Mutations in a minibinder against a phage gp6-like head-tail connector protein

The target was the phage gp6-like head-tail connector protein from Parvularculaceae.

Target sequence: MSLELIIPPAEEPVSLDEAKAHLRVTHGEEDGLIAVYLMAARRAIETRAGLAVLAQTWRLALDRPPGAPFALPRGPVSAVAAVEIAMRDGSASPVSPDLYDVETGLGARLAPRGPWPHTDRLIGGVRIEFAAGWPDADAVPEEIKHAIRLLAAHFYEHREAVATERVAALPQAVEALVAPYRGARL

Starting binder sequence: RKNIEKLFEEFLEKVKKLFKKYEEENPEIKELYKEIVEAIKEAKEKKDLEKFVKKLQKIFEKYKKILEGEKYFFSQLSVAFEDFLLKALEELLR

All structures and binding changes described here are computational predictions, not experimental observations.

The first mutant changed binder Glu50 to Asn, and predicted affinity rose sharply. In the binder's third helix, the glutamate had rested against target Leu33, close to the like charge of target Glu30. Asparagine packed against both and hydrogen-bonded to the target backbone at Glu29, Gly32 and Leu33, while binder Lys54 gained a contact with Gly32. The neutral amide probably relieved repulsion while satisfying exposed backbone groups. This mutant became the running best.

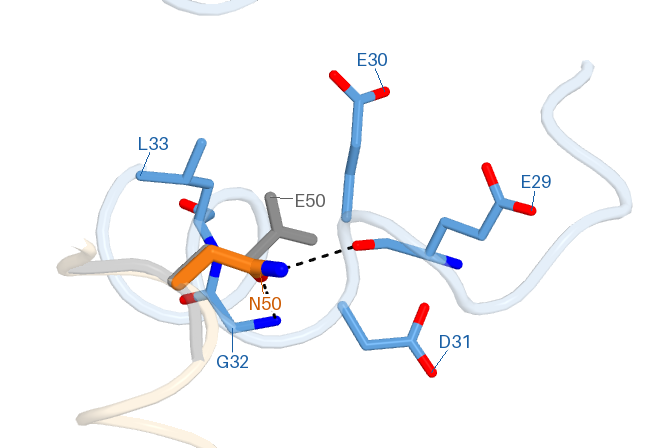
Glu50 to Asn near target residues Glu29 to Leu33, with the old binder laid onto the new pose, the old side chain gray, the new one orange and target residues blue. The close-ups each come from a single predicted structure, whose polar contacts are dashed; the text follows the consensus of the predictions, so the two can differ.

Changing Val79 to Met, in the binder's fourth helix, greatly weakened the modelled interaction. Valine had lain against target Pro8, whereas the mutant could not be placed reliably on the target. The longer methionine may have needed more room than the site offered. Valine was retained.

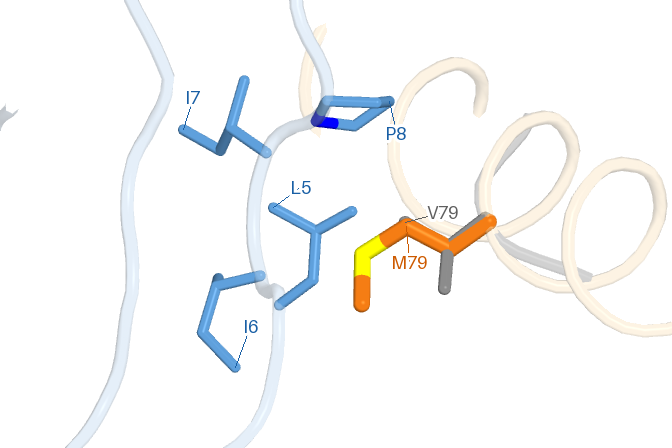
Val79 to Met beside target Leu5, Ile6, Ile7 and Pro8, with the mutant laid onto the earlier pose.

Predicted affinity decreased when binder Leu86, also in the fourth helix, was changed to Ala. Leucine had packed against target Ala40, while alanine only grazed Met39 and Arg43. A methyl group was probably too short to fill the space over this target helix, and the running best kept its leucine.

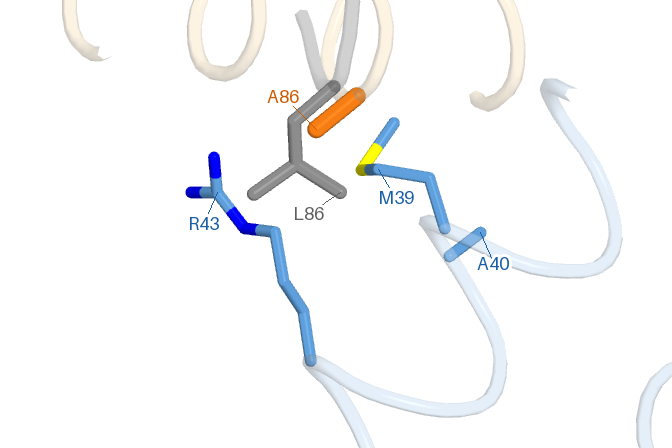
Leu86 to Ala with target Met39, Ala40 and Arg43.

The mutation of Leu49 to Glu, in the binder's third helix, was computed to be highly unfavorable. The original side chain had made a nonpolar contact with target Leu33, and no dependable binding pose emerged without it. A carboxylate is costly to bury against hydrocarbon, which may explain the result. The mutation was dropped.

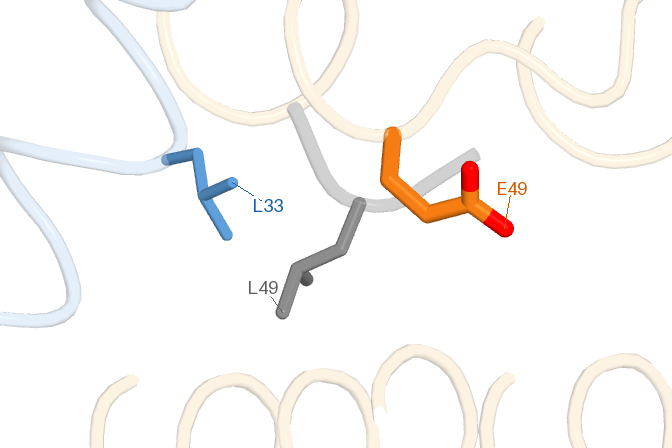
Leu49 to Glu with target Leu33.

With binder Asn50 changed to Leu, predicted affinity fell steeply. Asparagine had hydrogen-bonded to the target backbone at Glu29, Gly32 and Leu33, and the mutant's placement was uncertain. Leucine is similar in size but its side chain cannot form hydrogen bonds, suggesting that bulk alone did not serve this site. Asn50 stayed.

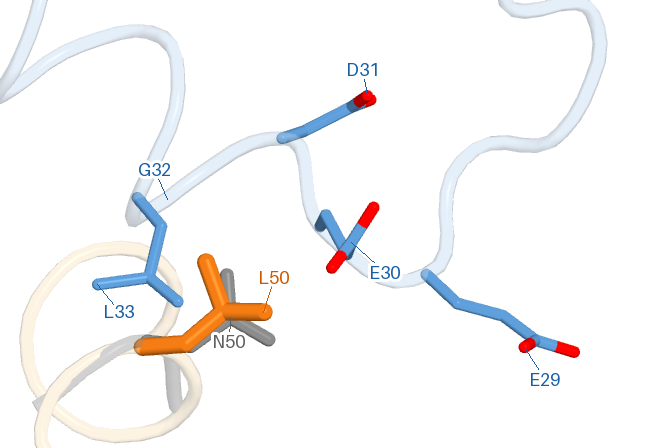
Asn50 to Leu near target residues Glu29 to Leu33, with the mutant laid onto the earlier pose.

Changing Glu82 to Val in the binder's fourth helix was predicted to weaken binding greatly. Glutamate had formed salt bridges with target Arg42 and Arg43 and packed against Met39 and Arg43, although it also lay near the acidic Glu12. The mutant had no reliable pose. Pairing with the arginines apparently outweighed any repulsion, and the glutamate was kept.

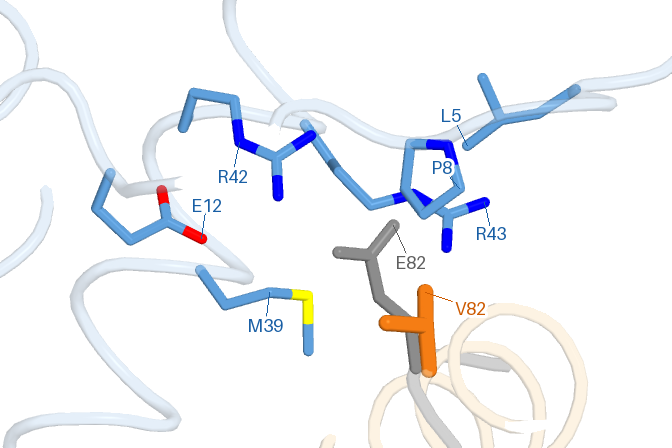
Glu82 to Val among target Glu12, Met39, Arg42 and Arg43, with the mutant laid onto the earlier pose.

The modelled interaction got stronger when binder Gln76 was changed to Ala. Neither side chain at this position in the fourth helix touched the target consistently, so the contacts did not explain the gain. Alanine favors helices and may have steadied the binder. The mutant, carrying both Asn50 and Ala76, became the running best.

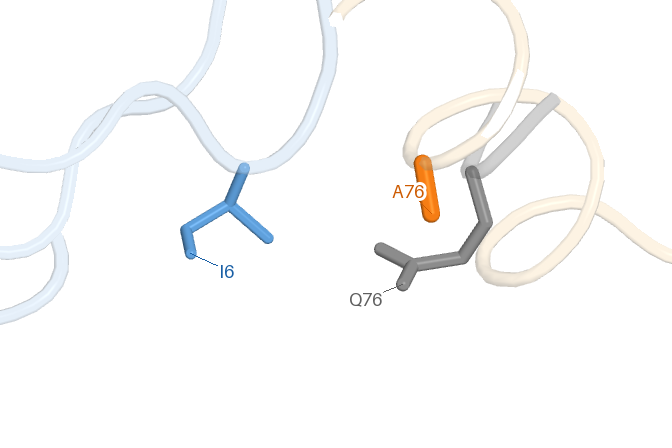
Gln76 to Ala with target Ile6.

Changing binder Leu86 to Val caused a large fall in predicted affinity. In the running best, leucine spanned target Met39, Ala40 and Arg43, but valine reached only Met39. As with alanine, a shorter side chain seemed unable to cover the patch, and valine's branching near the backbone may also have suited the helix poorly. Leu86 remained.

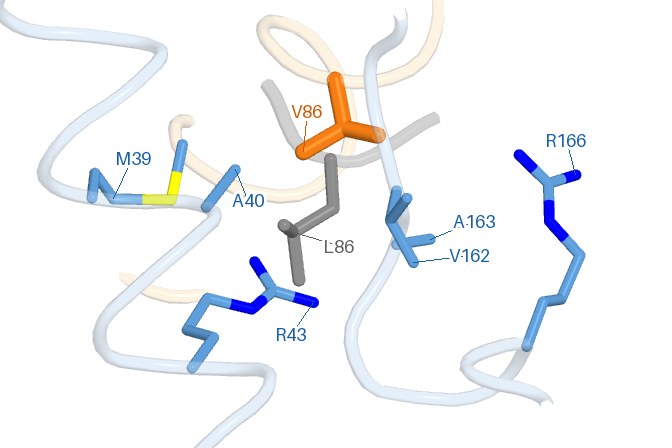
Leu86 to Val with target Met39, Ala40 and Arg43, and nearby Val162, Ala163 and Arg166.

One turn further along the binder helix, Leu89 to Val was computed to be unfavorable. Valine kept leucine's contacts with target Val36 and Tyr37 and added Ala40, while binder Asn50 gained target Gly32. However, binder Leu49 lost target Leu33, and binder Leu86 lost target Met39. The smaller residue may have shifted the binder at the expense of packing elsewhere. It was not carried forward.

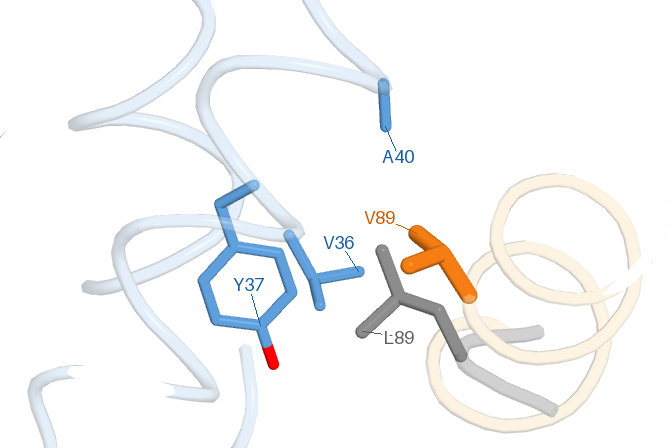
Leu89 to Val with target Val36, Tyr37 and Ala40.

Predicted affinity decreased when Leu93, near the binder's C-terminus, was changed to Gln. Leucine had rested against target Arg159. Glutamine preserved that contact and hydrogen-bonded to target Tyr37 and the Arg159 backbone, while binder Ser75 and Glu82 gained packing with target Ile6 and Arg43, respectively. These additions did not account for the decrease, though the new bonds may not have repaid the cost of taking an amide out of water. Leucine was retained.

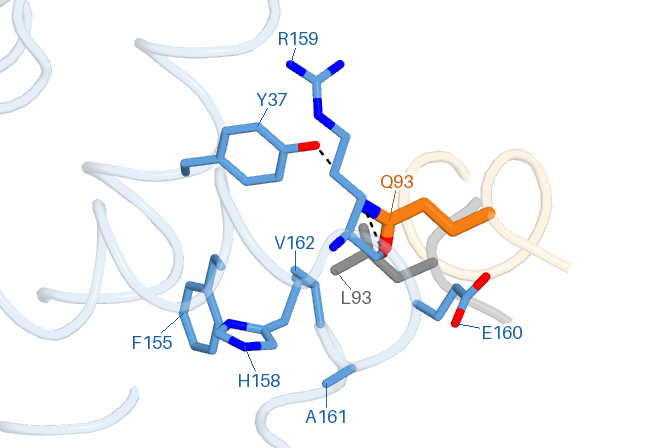
Leu93 to Gln with target Tyr37, Phe155 and residues His158 to Val162.

Changing Leu85 to Met in the binder's fourth helix made the modelled interaction much weaker. Both side chains packed against target Val36 and Met39, but in the mutant, binder Leu49 and Asn50 no longer packed against target Leu33. The longer, more flexible methionine may have disturbed how the two binder helices sat together on the target. The running best was unchanged.

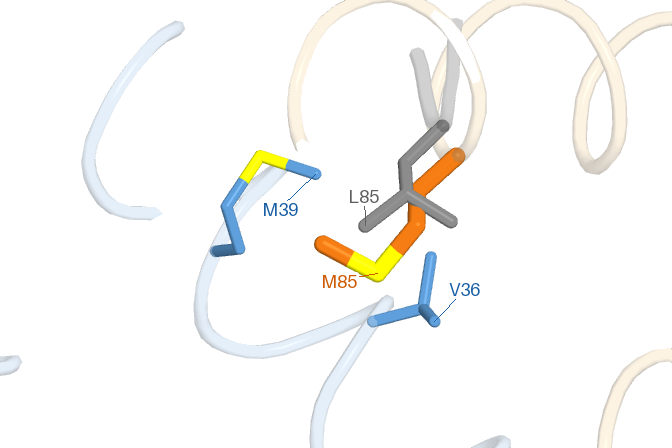
Leu85 to Met with target Val36 and Met39.

Predicted affinity fell markedly with Val53 changed to Ala in the binder's third helix. Valine had covered target Gly32 and Val36, whereas alanine touched only Gly32. Binder Lys54 moved from target Gly32 to Asp31, and binder Asn50 and Leu89 picked up target Gly32 and Val162, respectively. These adjustments apparently could not replace the nonpolar contact with Val36, and Val53 was kept.

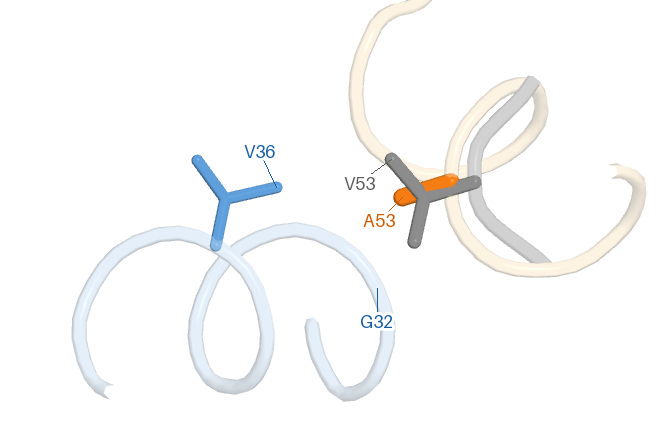
Val53 to Ala with target Gly32 and Val36.

The mutation of binder Leu93 to Phe was predicted to weaken binding substantially. The aromatic ring gave up leucine's contact with target Arg159 and lay against Phe155, His158 and Val167 instead. The contacts alone offered no clear reason for so large a loss. Together with the glutamine result, it suggested a preference for a medium-sized aliphatic side chain, and Leu93 stayed.

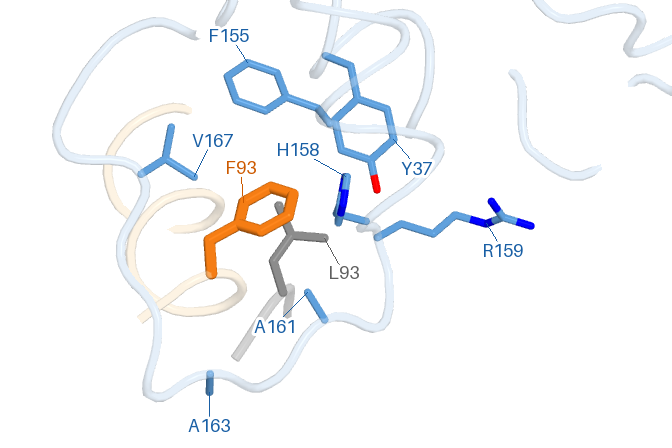
Leu93 to Phe with target Tyr37, Phe155, His158, Arg159 and Val167.

Changing binder Asn50 to Phe was computed to be strongly unfavorable, and the mutant could not be positioned with confidence. Like leucine, phenylalanine had no polar group to take over the hydrogen bonds to the target backbone, and its ring may also have crowded the site. Asparagine was retained.

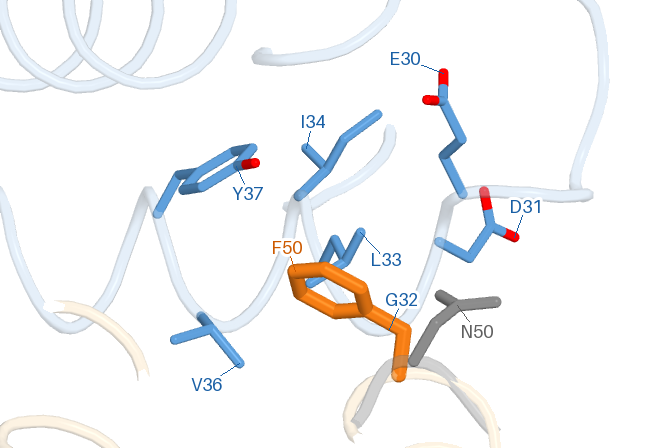
Asn50 to Phe near target residues Glu30 to Ile34, Val36 and Tyr37, with the mutant laid onto the earlier pose.

When binder Asn50 was changed to Ser, predicted affinity decreased greatly. Serine still hydrogen-bonded to the target backbone at Glu29 and Gly32, and it packed against Gly32. It lost the bond to Leu33, along with asparagine's packing against Glu30 and Leu33. Polarity alone thus seemed insufficient without the reach of the amide, and the mutation was not kept.

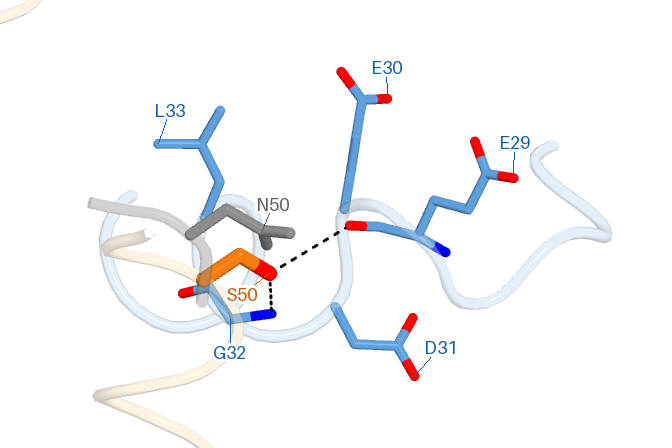
Asn50 to Ser with target residues Glu29 to Leu33.

The best design overall carried Glu50 to Asn and Gln76 to Ala. Its predicted affinity was far higher than that of the starting binder, and its interface was modelled with confidence.

Final binder sequence: RKNIEKLFEEFLEKVKKLFKKYEEENPEIKELYKEIVEAIKEAKEKKDLNKFVKKLQKIFEKYKKILEGEKYFFSALSVAFEDFLLKALEELLR

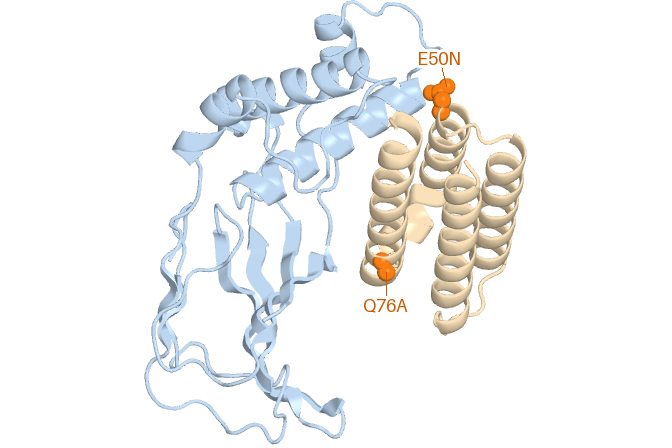
The whole final complex, with the target pale blue, the binder pale orange and the side chains that differ from the start as orange spheres.

Against this target, the predictions favored nonpolar packing along the helix running from Gly32 to Arg43, with matched polar groups at either end. At one end, binder position 50 was best served by asparagine, neutral and long enough to bond to the target backbone at Glu29, Gly32 and Leu33. Acidic, nonpolar and shorter residues all did worse there. At the other end, the predictions favored glutamate at binder position 82, paired with target Arg42 and Arg43. Binder Asp83 also paired with Arg43, but was not tested.

Between these sites, the favored binder residues were Leu49 against target Leu33, Val53 against Gly32 and Val36, and Leu85, Leu86 and Leu89 over the surface from Val36 to Arg43. At the margins, the predictions favored binder Val79 near the target's N-terminal strand, Leu93 against target Arg159, and alanine at position 76, which made no steady contact. The changes to avoid were shortening the central nonpolar side chains, placing a charge against target Leu33, putting methionine at binder position 79 or 85, and putting an amide or aromatic ring at position 93. Even added contacts or hydrogen bonds did not ensure a rise in predicted affinity.